# Side chain by side chain: a minibinder for a YubB domain

The target is a bacterial YubB ferredoxin-like domain-containing protein.

Target sequence: MIGCYDFCGHYEWTFGWMERVGGHELVRNYWNEAINHDSQRHARDLIRAEGIPGMLKYWGHTLAEESPDLGFNISYREDVFRIDFHDCPSRGFLLRNGIKHYSDYCDHCMGWTGPMLGEAGYVIDHEHNHQGQCWWEMRPAGAKGGHAAPGSVAGDKDVRLRADWPRDPAALDRYHKANDPDAKTP

Starting binder: MSEEERREERRKKIMYREFKVLFRLADRIGISIDEIMKYVGAYPLYSDEFRELIREYYEEYKRELRRR

Nothing here is measured in a lab: every structure and every outcome is a computed prediction.

## The middle of helix 1

Step 1 is I14V/E18Y. Both original binder residues rest against target F7 and S39, and E18 hydrogen-bonds to target Y11 and S39. For this variant, predicted affinity declines. No reliable bound structure emerges, so a smaller hydrophobic contact and lost hydrogen bonds are only candidate explanations.

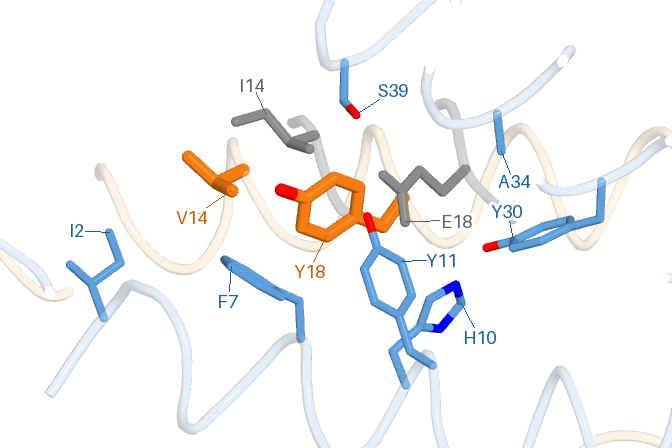
I14V/E18Y near target F7, Y11 and S39, with old side chains gray, new ones orange and target residues blue. In every panel, a dashed line is a polar contact in that particular model; only those that persist from model to model count as bonds in the text.

Step 2 is R17Y/L25N/Y46R. Binder R17 forms a salt bridge with target D38, L25 touches target M18, L26 and Y30, and loop residue Y46 grazes target H10. With these substitutions, binding is likely to be comparable, so the starting sequence remains the working design. Y17 lies against target D38 and S39, N25 keeps only target M18, and R46 pairs with target D6. Gains and losses may cancel.

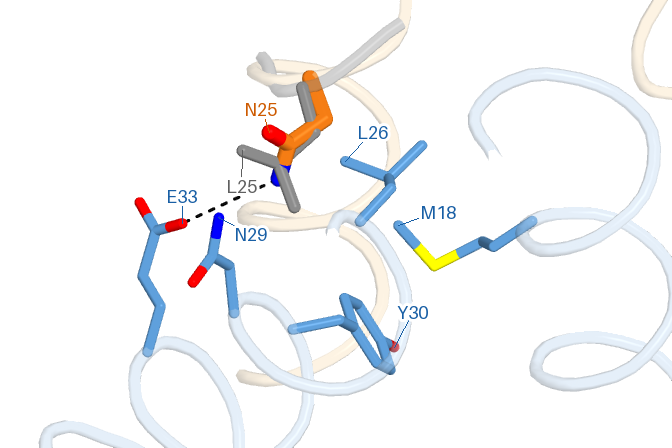
L25N beside target M18, L26 and Y30.

Step 3, R17F/Y39P/L45E, changes the same arginine, a helix 2 tyrosine on target W17 and a loop leucine on target I99. This binder is predicted to underperform the working design. Its placement is uncertain, though proline could disrupt the helix and glutamate suits a greasy neighbor poorly.

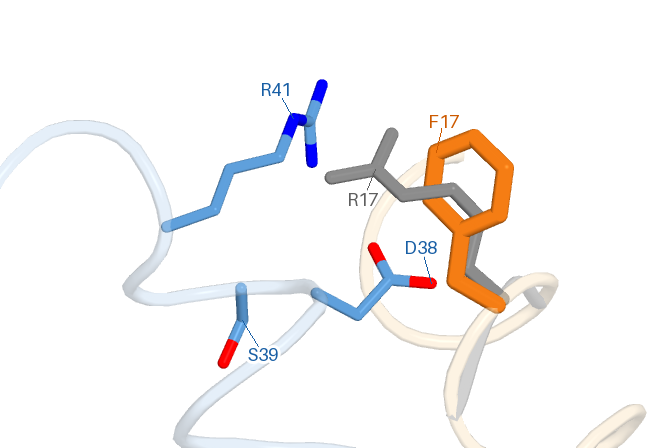
R17F overlaid on the earlier design's pose, near target D38, S39 and R41.

Step 4 is R17N alone, replacing a charge that sits near both target D38 and target R41. With it in place, the binder is expected to match the working design, which is retained. N17 still touches target D38, without a salt bridge. Perhaps repulsion from target R41 offsets that bridge's value.

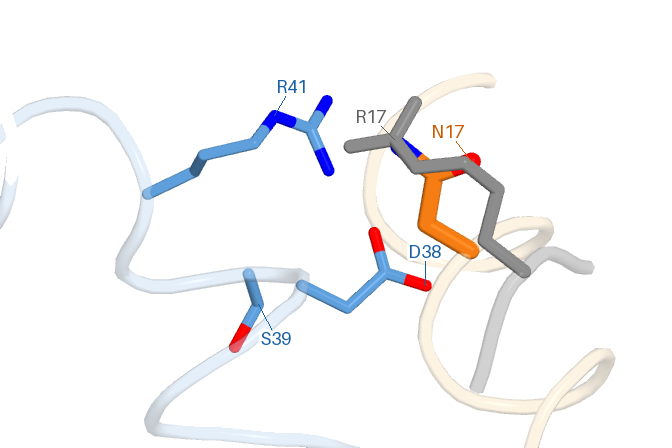
R17N beside target D38, S39 and R41.

Step 5 is I14L/F19L/R28Y. Binder I14 meets target F7 and S39, F19 leans on target H10, and R28 has no stable partner. Affinity will probably decrease. The complex cannot be modelled with confidence, but leucine may be the wrong shape to replace either the branched isoleucine or the flat ring.

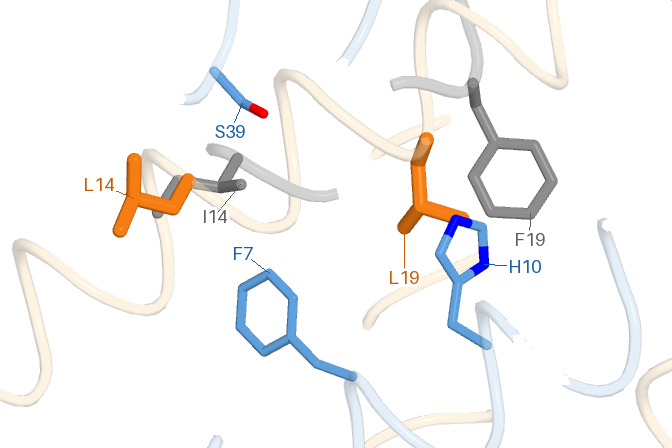
I14L and F19L near target F7, H10 and S39.

## The ends of helix 1 and nearby contacts

Step 6 is E8D/R11K. Binder E8 touches target M1, and R11 touches target I2 and G3. Predicted affinity holds steady, and the pair is not kept. Both charges survive but neither new residue makes a lasting contact, suggesting that the original contacts contribute little.

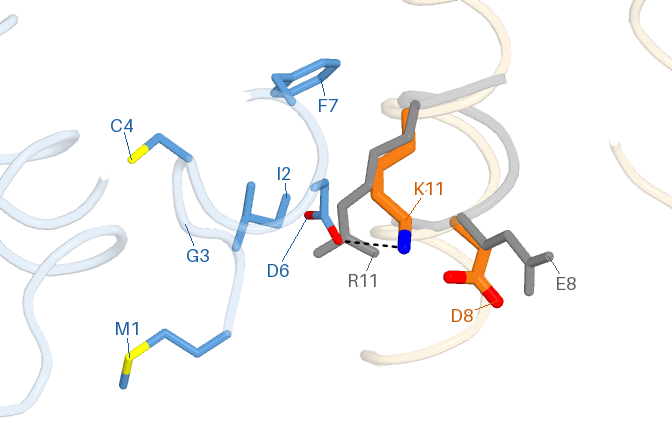
E8D/R11K near target M1, I2 and G3.

Step 7, I14E/P44V, replaces the isoleucine on target F7 and S39 and a loop proline that brushes target W13. If both are changed, binding is likely to be poorer. There is no dependable structure to inspect, although pressing a charge against the ring of target F7 would plausibly be costly.

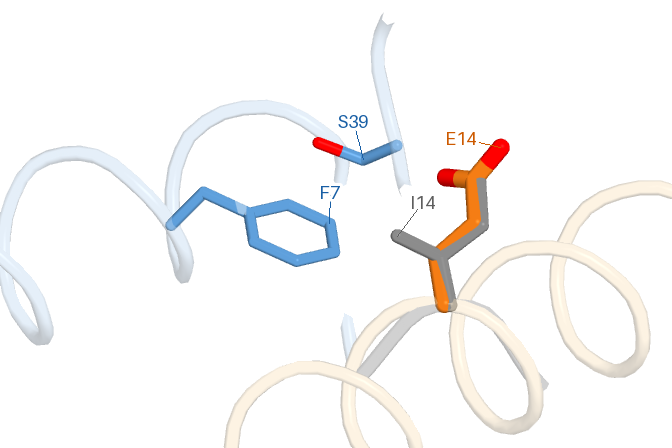
I14E overlaid on the earlier design's pose, beside target F7 and S39.

Step 8 is E8S/R11Y/I29F. Binder E8 and R11 lie along the target's first three residues, while I29, at the helix's far end, touches target V21. The binder bearing all three is predicted to outperform the working design by a wide margin, and takes its place.

S8 hydrogen-bonds to the backbone of target I2, binder Y11 spreads across target I2, G3, C4 and F7, and F29 reaches target E25 and L26. A short hydroxyl and broad rings may secure both ends of the helix, but no substitution can be credited individually.

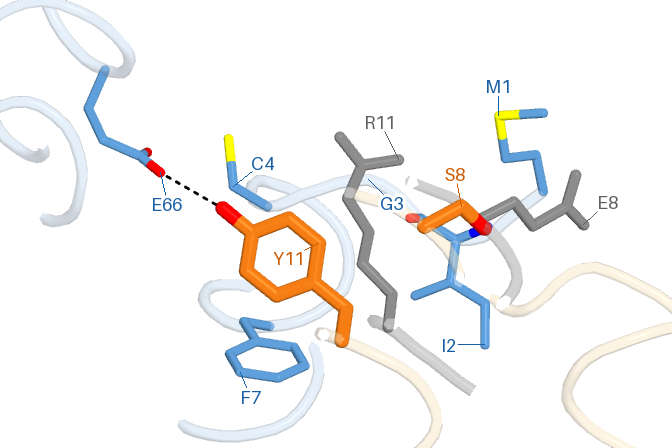
E8S and R11Y against target M1, I2, G3, C4 and F7.

Step 9 is E3R, near the binder's N-terminus, where E3 sits close to the similarly charged target E65. With E3R in place, the binder is expected to underperform the working design. Reversing the charge looks attractive, but R3 finds no stable partner. Distant contacts from binder Y39 and P44 to target W13 also disappear, for no obvious reason.

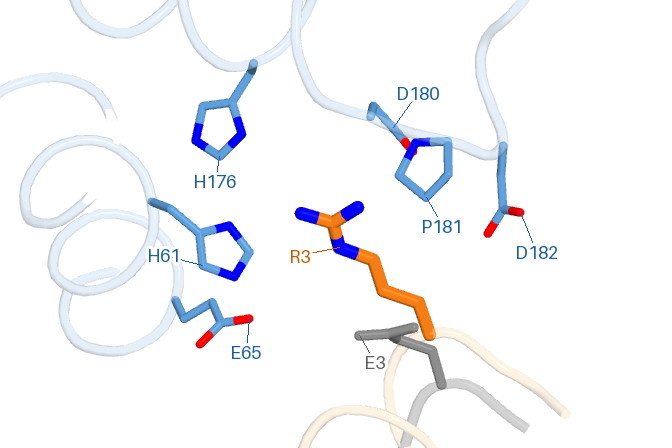
E3R near target H61 and E65.

## Helix 2 and the following loop

Step 10 is E3I/Y43F/Y46I. Binder E3 neighbors target E65, Y43 covers target G9 and W13, and Y46 now hydrogen-bonds to target H10. Affinity will probably fall. I3 makes no lasting contact, F43 keeps its neighbors and adds target I99, and I46 only skims target W13. Losing the ring at 46 may matter, as may a lost salt bridge between binder R7 and target E65.

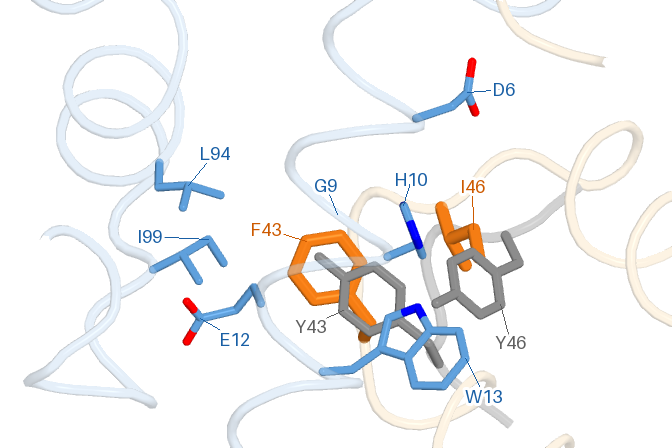
Y43F and Y46I among target G9, H10, W13 and I99.

Step 11 is E35F, at a helix 2 position that just reaches target W17. For this variant, predicted affinity drops sharply. F35 settles against nothing on the target, and the contacts do not explain so large a loss.

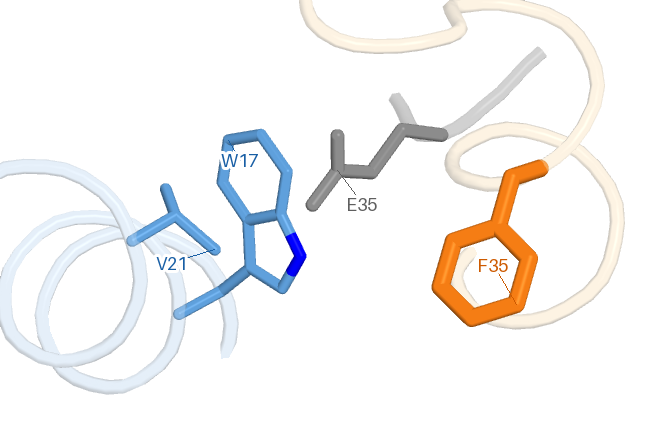
E35F near target W17 and V21.

Step 12, E3R/Y46F, again changes the glutamate near target E65 and the tyrosine bonded to target H10. Binding is likely to be better, and this becomes the working design. F46 nestles against target G9, H10 and W13, R3 lies on target E65 and P68, and binder R6 takes over R7's salt bridge. Since E3R alone is unfavorable, the gain seems to need Y46F, by itself or in combination. A ring without its hydroxyl may fit this patch more closely.

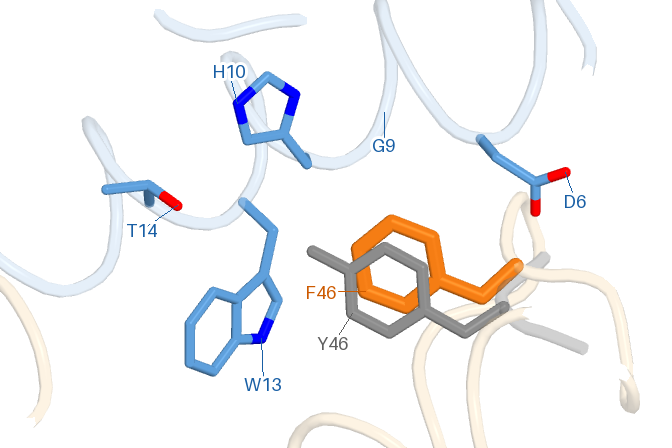
Y46F against target G9, H10 and W13.

## The central face of helix 1

Step 13 is F19Q, replacing the binder ring that rests on target H10. This binder is predicted to fall short of the working design. Q19 makes only glancing contact with target H10, W13 and T14, so a flexible polar chain seems a poor substitute for an aromatic face.

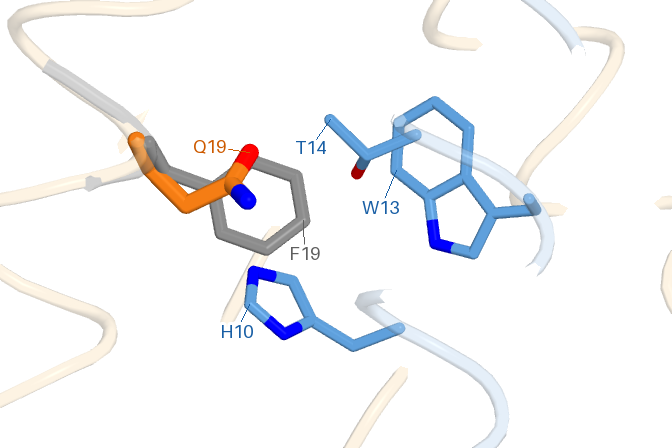
F19Q near target H10, W13 and T14.

Step 14 is I14S/R17Y. Binder I14 touches target F7, S39 and Q40, while R17 pairs with target D38. With both in place, the binder is expected to trail the working design. S14 retains only target F7, and Y17 lies along target D38, S39 and R41. Position 17 tolerates change in steps 2 and 4, which casts suspicion on the small, polar serine without isolating it.

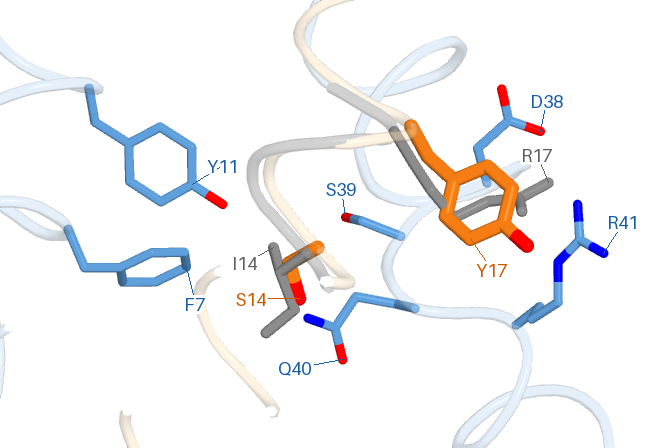
I14S/R17Y beside target F7, D38, S39 and R41.

## From helix 2 to helix 3

Step 15 is Y39E, where the binder's tyrosine now leans on target W13. Predicted affinity improves, and the substitution joins the working design. E39 stays against target W13, hydrogen-bonds to it and forms a salt bridge with target R20. The carboxylate probably suits a site offering both an indole NH and a positive charge.

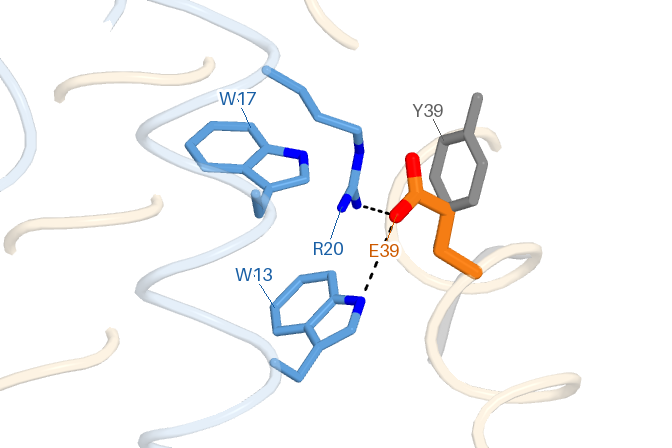
Y39E beside target W13, W17 and R20.

Step 16 is E49Y in helix 3. Binder E49 touches target M1 and I2 and hydrogen-bonds to the former's backbone. Affinity will probably stay put, so E49 remains. Y49 keeps both neighbors but loses the bond, perhaps balanced by extra packing elsewhere.

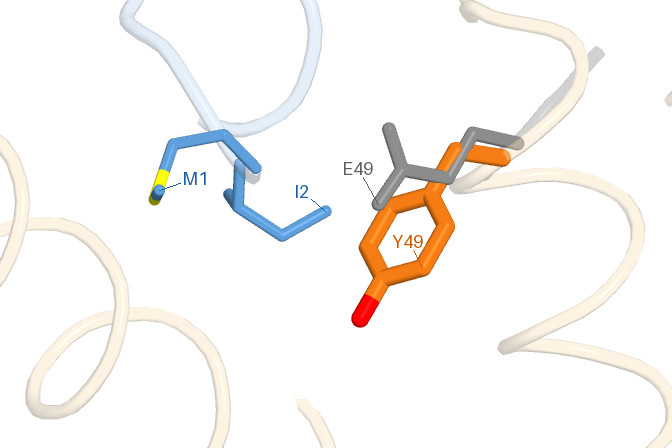
E49Y next to target M1 and I2.

Step 17 is Y43D. This binder loop tyrosine spans target G9, E12 and W13 and hydrogen-bonds to the glutamate. For this variant, computed affinity declines. D43 scarcely reaches target W13, and it probably gives up packing while bringing a negative charge toward target E12.

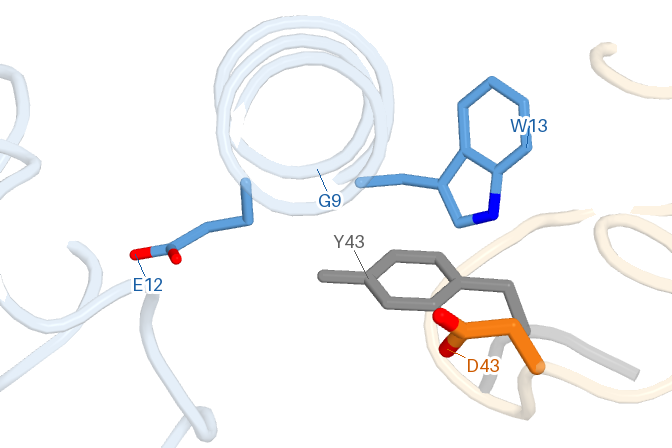
Y43D near target G9, E12 and W13.

## The whole interface

The best design comes from step 15 and carries E3R/E8S/R11Y/I29F/Y39E/Y46F. It is predicted to bind far better than the start, with a confidently modelled interface.

Final binder: MSREERRSERYKKIMYREFKVLFRLADRFGISIDEIMKEVGAYPLFSDEFRELIREYYEEYKRELRRR

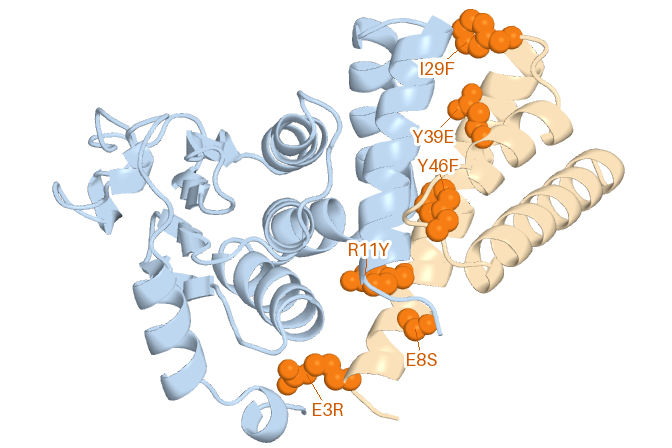
The final complex, with the target pale blue, the binder pale orange and side chains that differ from the start as orange spheres.

The predictions favor a first helix that grips the target along its length. As a group, binder S8, Y11 and F29 do well, placing a small hydrogen-bonding residue and a ring at the target's N-terminus and another ring by target V21 and L26. Between them, the models favor an aromatic residue at 19 against target H10 and W13. They also support keeping I14 on target F7 and the hydrogen bonds of E18, although neither is changed in isolation.

Around target W13, the predicted preference is for glutamate at binder position 39, within reach of target R20, and for rings at 43 and 46, with F46 favored alongside R3. Binder positions 17 and 49 appear more forgiving.

The predictions argue against trading the rings at 19 and 43 for smaller polar side chains, placing phenylalanine at 35, or relying on charge reversal at position 3 alone.